Target, a cAMP-binding domain (CRP or protein kinase regulatory subunit type) from Pseudonocardiaceae: MYANILCILDVLTDDQHTKLKALGTRVRFPADQTLFFEGQPSHSVLLIEEGSVKITKVAPDDTEMILAIRGAGELLGDEGVLMDEPRSATVTTITELSAIDVDADELRKFVREEDLWPTMYQAVVARGRQSDQRTLLGRLDVKYRLARWLLDIAAEVGEQTEEGWTIELLLSQQDIASRIGASRDAVAIELRKLREKGLLSTGRRKIVLHDLGTLNRIAAV

Starting binder, a 121-residue nanobody: QWQLVESGGGLVQAGGSLRLSCTASGFGVRIYQAAWYRQTAGNEREWVAFISNSDSTDYAKSVKGRFTISRDNAKNTVYLQMNSLKPEDTAVYYCATRLNDEEDRLAGNYWGQGTPVTVSS

Predicted starting complex, target first:
Amino acid sequence: MYANILCILDVLTDDQHTKLKALGTRVRFPADQTLFFEGQPSHSVLLIEEGSVKITKVAPDDTEMILAIRGAGELLGDEGVLMDEPRSATVTTITELSAIDVDADELRKFVREEDLWPTMYQAVVARGRQSDQRTLLGRLDVKYRLARWLLDIAAEVGEQTEEGWTIELLLSQQDIASRIGASRDAVAIELRKLREKGLLSTGRRKIVLHDLGTLNRIAAV
Amino acid sequence: QWQLVESGGGLVQAGGSLRLSCTASGFGVRIYQAAWYRQTAGNEREWVAFISNSDSTDYAKSVKGRFTISRDNAKNTVYLQMNSLKPEDTAVYYCATRLNDEEDRLAGNYWGQGTPVTVSS
Repeated sequence: MYANILCILDVLTDDQHTKLKALGTRVRFPADQTLFFEGQPSHSVLLIEEGSVKITKVAPDDTEMILAIRGAGELLGDEGVLMDEPRSATVTTITELSAIDVDADELRKFVREEDLWPTMYQAVVARGRQSDQRTLLGRLDVKYRLARWLLDIAAEVGEQTEEGWTIELLLSQQDIASRIGASRDAVAIELRKLREKGLLSTGRRKIVLHDLGTLNRIAAV
Repeated sequence: QWQLVESGGGLVQAGGSLRLSCTASGFGVRIYQAAWYRQTAGNEREWVAFISNSDSTDYAKSVKGRFTISRDNAKNTVYLQMNSLKPEDTAVYYCATRLNDEEDRLAGNYWGQGTPVTVSS
């Protein structure tokens, strides 16, 4: 499932992509730097050239929940700018980040001048149809999807520690279920099975992967 | 070396004015966009005003019409002119800047140490 329903980059030609980059200012950020705060007005977008970020929200119990990881070639914050809405989540660098910062007014002007609203509407409609098809095919083994997701997130943000390959994330089982297209109960069952086999362990705000090879075999099915 | 220096806070009576300043000094850095935030004890920082690299401005509803953000690129300084101050404007005000290094090596968000503003009734 997409974490972002609408993305302007999905509809740009190569020439339009080049024009968009030319409107912005290149900037670099150190790791662990907050770029957007949840609730902040949407004043710009960032086109990532190198590095990665995490997208988070504060849960009702004041804990941080990771909604998505984003990397090179992705645009941050365009929905809020185009819909004139506050930032829906907090964005924090995981690594050093190189990006192009485009002002909101410049982005809105670009969208008007390139006549992109009809194309974006068509893209939203097409994604709705694709999501319907994935729902109809959503009988894929939850075990496979969970293993694939765990490996993907470990590659993006995991670190080798003395305990194993460690992912420091605060995600509820419902959040994981939403990401992989499964019920919360199915995720809970499959996580328990993986724990019982010794393939991972869970702790407060972390998941430790103990056997990447076996997880890869599962994900390859 | 470079520094981010805030000034201009203090005690003022309701209806009065203050001007806050936020200056970046040091080798090779420029403020290209900035915001002001404020915080009262026990609460999260609240956004107040923003100025972009193209000098577009935006304000929180609670301060619109009373506060003005501006900048002087020659002095590498951002200002917040606060007029018609109310007791509810009492807070610690923080400058948050994004910097553009001429060599593109000093980048990121920088926060000032905070400048207290107290508005008495």

The site spans strands carrying target Thr25 to Phe29, Asp101 and Asp103, and loops carrying Leu35, Gln40 and His43. The starting binder meets the strands with Tyr32 in CDR1 and Ser52, Asn53 and Ser54 in CDR2. Its Trp47, Phe50 and Asp58 gather around target His43, while CDR3 covers target Phe29.

Numbering is sequential along each chain and follows no antibody scheme. All structures are computed, and effects on binding are predicted from those modelled interfaces rather than measured. Each design is compared with the reference, the best design so far.

## Design 1: F50T and N53Y

Together, the CDR2 substitutions F50T and N53Y are predicted to weaken binding. In the reference, Phe50 rests against target His43 and Asn53 hydrogen-bonds to target Thr25. The variant cannot be placed reliably, so its contacts are unknown. Losing the ring at 50 or adding bulk at 53 could be responsible.

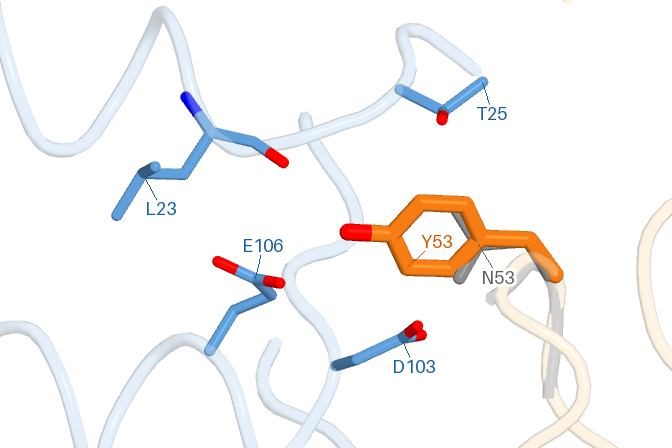
N53Y laid onto the reference pose, with the old side chain gray, the new one orange, and target Leu23, Thr25, Asp103 and Glu106 blue. Here and below, any dashes link polar atoms that lie close in one sampled model; the text counts only contacts that most of the models share.

## Design 2: F50N and N53H

With F50N and N53H, the design ranks worse than the start. Its pose is uncertain too. Asparagine, like threonine, offers target His43 no aromatic face, a plausible shared cost, though histidine at binder position 53 may also matter.

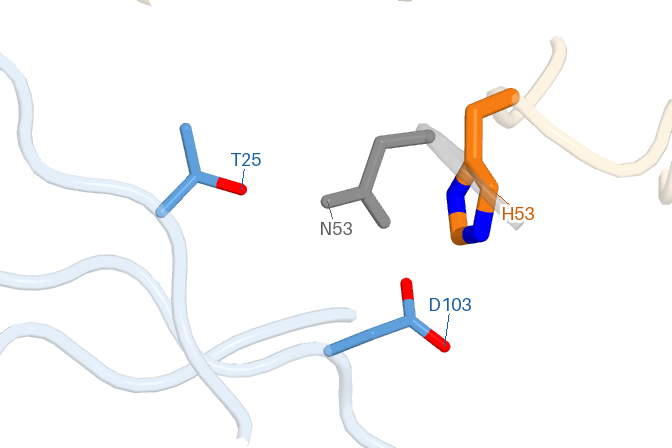
N53H beside target Thr25 and Asp103.

## Design 3: F50N and R98F

Pairing F50N with R98F in CDR3 gives a design predicted to bind worse. Binder Arg98 lies against target Phe29 and hydrogen-bonds to the backbone of target Leu35, a bond that a phenylalanine side chain cannot make. No dependable pose emerges, and with binder Phe50 also gone, neither substitution can be singled out. The start remains the reference.

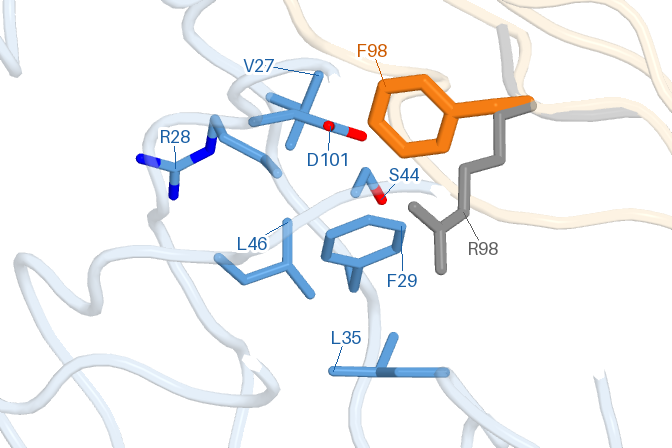
R98F laid onto the reference pose, near target Phe29, Leu35 and Asp101.

## Design 4: N100I and L106W

N100I and L106W, both in CDR3, are predicted to strengthen binding. Neither original residue touches the target consistently, nor does the new Ile100. Trp106, however, settles against target Phe29, Gln33 and Leu35, and its backbone hydrogen-bonds to that of target Arg28.

Target Arg28 also gains a salt bridge with binder Glu103 and a backbone bond with binder Asp104, although the like-charged binder Arg105 comes close. Binder Arg98 and Asn109 lose some packing. Closer engagement of the loop may explain the gain, which belongs to the pair. Both substitutions carry forward.

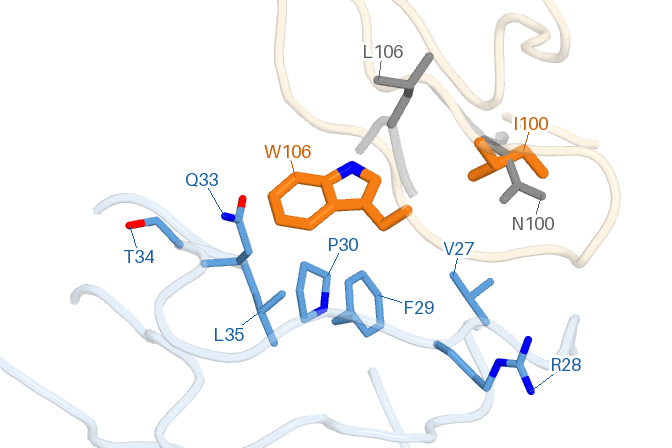
L106W and N100I near target Arg28, Phe29, Gln33 and Leu35, with the old binder laid onto the new pose.

## Design 5: Y32R and N53S

Adding Y32R in CDR1 and N53S in CDR2 yields a design that ranks better. Tyr32 touches target Val27 and hydrogen-bonds to target Asp101. In its place, Arg32 forms a salt bridge with Asp101, bonds to its backbone and also hydrogen-bonds to target Thr25. Where Asn53 only grazes Thr25, Ser53 hydrogen-bonds to target Asp103.

The pose shifts: binder Arg98 regains target Phe29 and adds its own salt bridge to Asp101, while binder Glu103 loses its bridge and Ser52 its bond to Asp103. A positive charge and a small hydroxyl plausibly suit this acidic strand. This design becomes the reference.

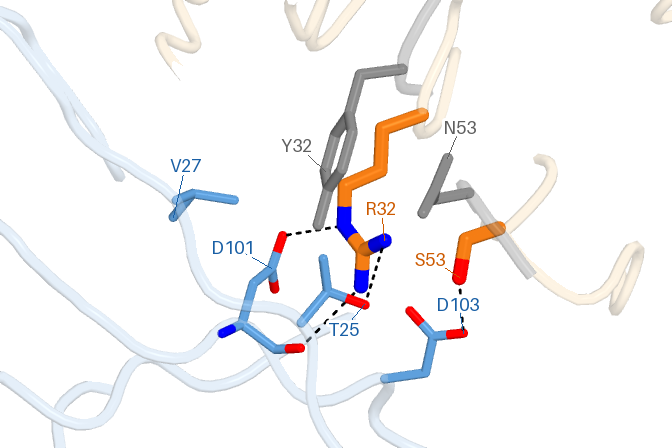
Y32R and N53S with target Thr25, Val27, Asp101 and Asp103.

## Design 6: R32T and I100E

The combination of R32T and I100E is predicted to bind far worse, and it has no reliable pose. Threonine lacks the charge and reach that connect Arg32 to target Asp101. Glutamate puts a charge where Ile100 now leans on hydrophobic target Val27. Either could be costly, and neither is kept.

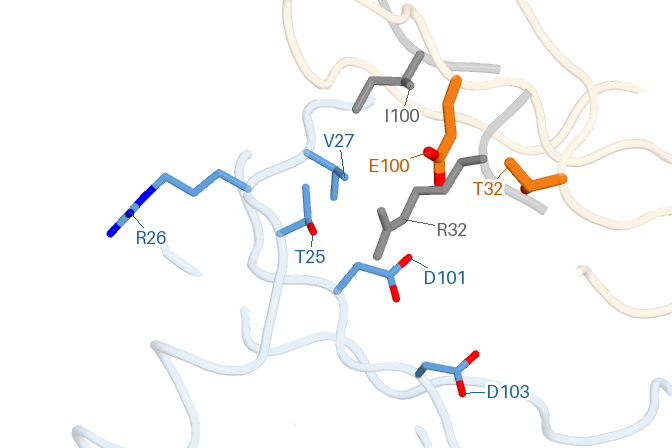
R32T and I100E near target Thr25, Val27 and Asp101.

## Design 7: Q33S and D58Y

With Q33S in CDR1 and D58Y in CDR2, the design ranks far worse. In the reference, binder Gln33 lightly brushes target Ser44, Asp101 and Asp103, and Asp58 hydrogen-bonds to target His43. Serine may be too short or tyrosine too bulky, but the placement is too uncertain to tell. The reference stands.

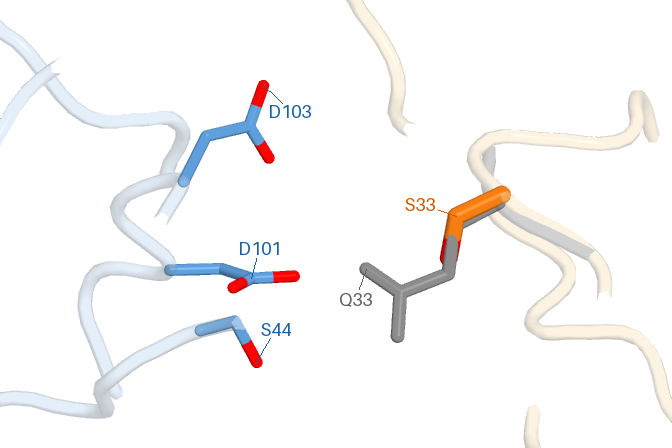
Q33S laid onto the reference pose, beside target Ser44, Asp101 and Asp103.

## Design 8: D104T

On its own, D104T in CDR3 is predicted to strengthen binding. Both residues merely skim target Arg28, so direct contacts do not explain the result. Elsewhere, binder Arg105 takes over the hydrogen bond to target Thr25 from Arg32, and Ile100 leaves target Val27. The effect may be indirect, through loop shape or charge. Thr104 joins the reference.

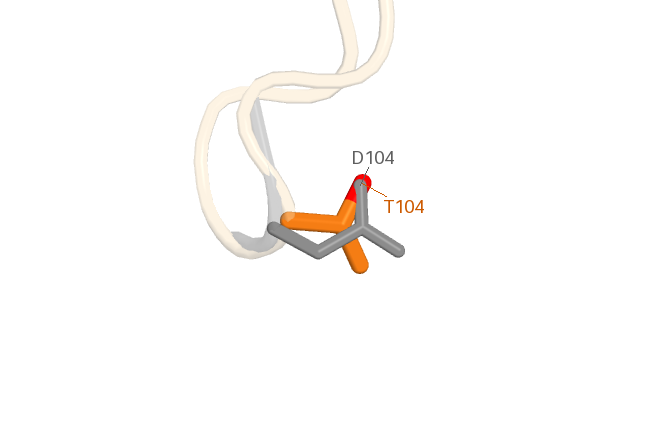
D104T, with no target residue close enough to be drawn.

## Design 9: S56D and R98K

S56D in CDR2 and R98K in CDR3 are predicted to weaken binding greatly. Ser56 hydrogen-bonds to target Asp105, whereas Asp56 presses a like charge against it. Lys98 keeps the salt bridge to target Asp101 but loses arginine's contacts with target Phe29 and the Leu35 backbone. Binder Gln33 also loses a hydrogen bond to Asp101. Repulsion and lost contacts may both contribute, and the pair is dropped.

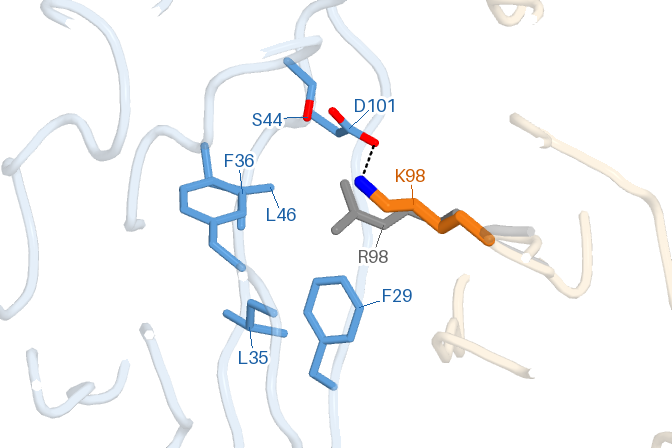
R98K among target Phe29, Leu35 and Asp101.

## Design 10: R98N

R98N alone ranks far worse. The short, neutral Asn98 scarcely reaches target Phe29 and makes neither the Leu35 backbone bond nor the Asp101 salt bridge. Binder Arg32 and Gln33 also lose hydrogen bonds to Asp101, and a bond gained between binder Ser54 and target Asp103 apparently cannot compensate. Arg98 stays, and seems to support its neighbors as well as making its own contacts.

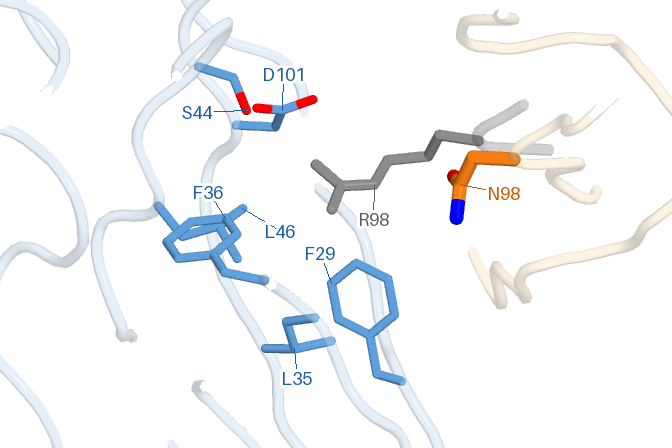
R98N with target Phe29, Leu35, Leu46 and Asp101.

## Design 11: Q33Y

The binder carrying Q33Y is predicted to bind worse. Its Gln33 hydrogen-bonds to target Asp101 and Asp103 in the current reference. Tyr33 instead bonds to target Ser44 and lies against Ser44 and Asp101, while the bond to target Thr25 passes from binder Arg105 back to Arg32. Ring packing seems a poor trade for an amide that engages the aspartates, so glutamine remains.

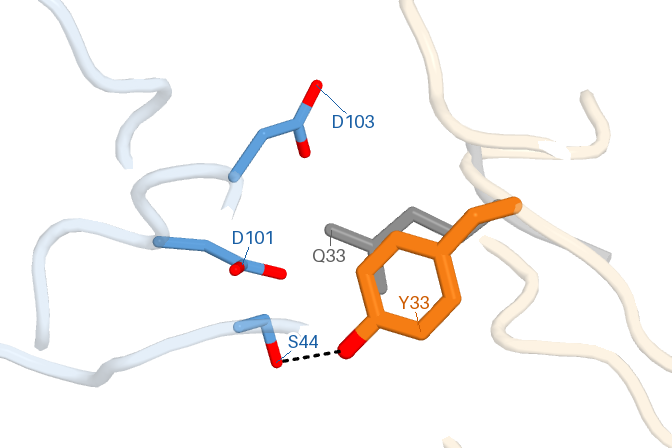
Q33Y beside target Ser44, Asp101 and Asp103.

## Design 12: D58E

D58E leaves predicted binding about the same. Either carboxylate hydrogen-bonds to target His43, though the longer Glu58 also approaches the like charge of target Asp84. The preserved bond may be why the extra length is tolerated. The reference keeps Asp58.

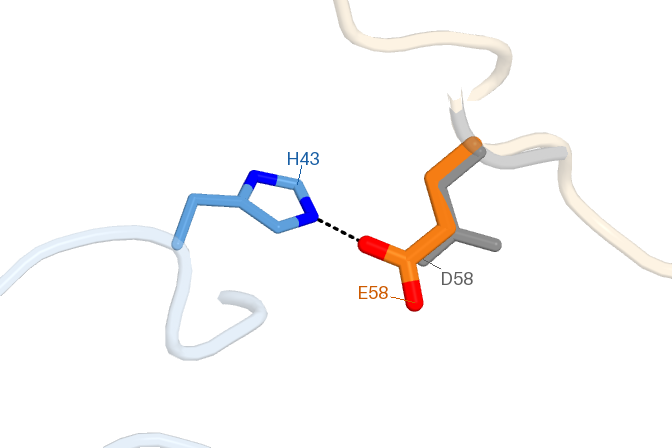
D58E next to target His43.

## Design 13: W106I

With W106I, the design ranks about level with the reference. Trp106 at this stage contacts target Arg28, Phe29 and Glu96. Ile106 only grazes Arg28, and binder Arg105 loses its packing there too. These losses do not account for the unchanged rank, which cautions against crediting the tryptophan ring alone for design 4. Trp106 is retained.

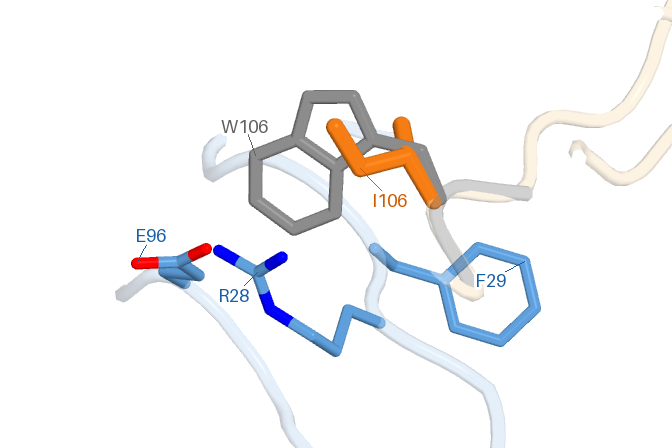
W106I near target Arg28, Phe29 and Glu96.

## Design 14: R98Q

R98Q is predicted to weaken binding. Gln98 still lies against target Phe29 but lacks the Leu35 backbone bond and the Asp101 salt bridge. Binder Arg32 and Gln33 again lose hydrogen bonds to Asp101, although Arg32 and Ser54 gain other contacts. The surviving Phe29 packing may explain why glutamine costs less than asparagine. The substitution is not kept.

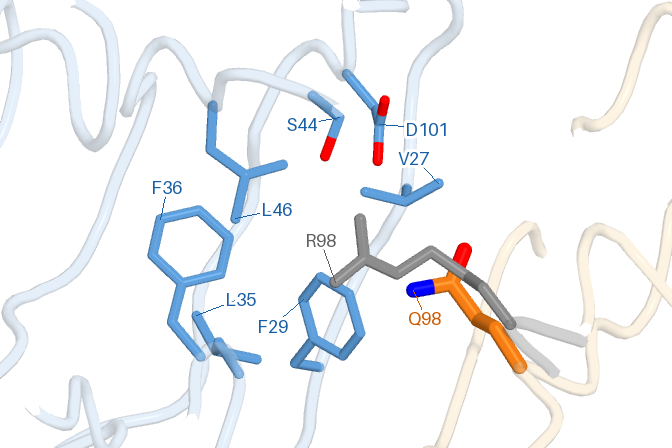
R98Q among target Val27, Phe29, Leu35 and Asp101.

## Final design and target preferences

Design 8 is the best overall, carrying Y32R, N53S, N100I, D104T and L106W. It ranks far better than the start, and its interface is predicted with moderate confidence.

Final sequence: QWQLVESGGGLVQAGGSLRLSCTASGFGVRIRQAAWYRQTAGNEREWVAFISSSDSTDYAKSVKGRFTISRDNAKNTVYLQMNSLKPEDTAVYYCATRLIDEETRWAGNYWGQGTPVTVSS

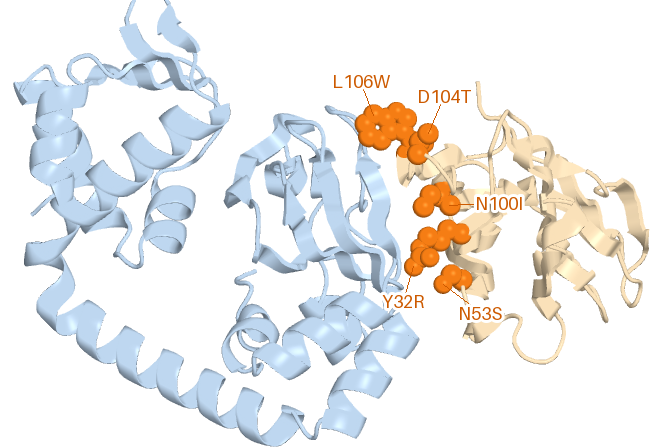
The final complex, with the target pale blue, the binder pale orange and side chains that differ from the start as orange spheres.

The predictions favor positive charges and hydrogen-bond donors facing target Asp101, Asp103 and Asp105. The clearest case is binder Arg98, which joins a salt bridge to Asp101 with contacts to target Phe29 and Leu35. Glutamine is preferred to tyrosine at binder position 33, while support for binder Arg32, Ser53 and Ser56 comes only from paired substitutions.

Around target His43, the favored designs keep aromatic Trp47 and Phe50 and an acidic residue of either length at 58. Binder residues 105 to 107 lie along target Arg28 and Phe29 through backbone bonds and packing, with tryptophan or isoleucine acceptable at 106 and threonine preferred to aspartate at neighboring 104.

The predictions argue against shorter, neutral residues at binder position 98. Less certainly, they disfavor removing the ring at 50 or the charge at 32, and placing acidic residues at 56 or 100.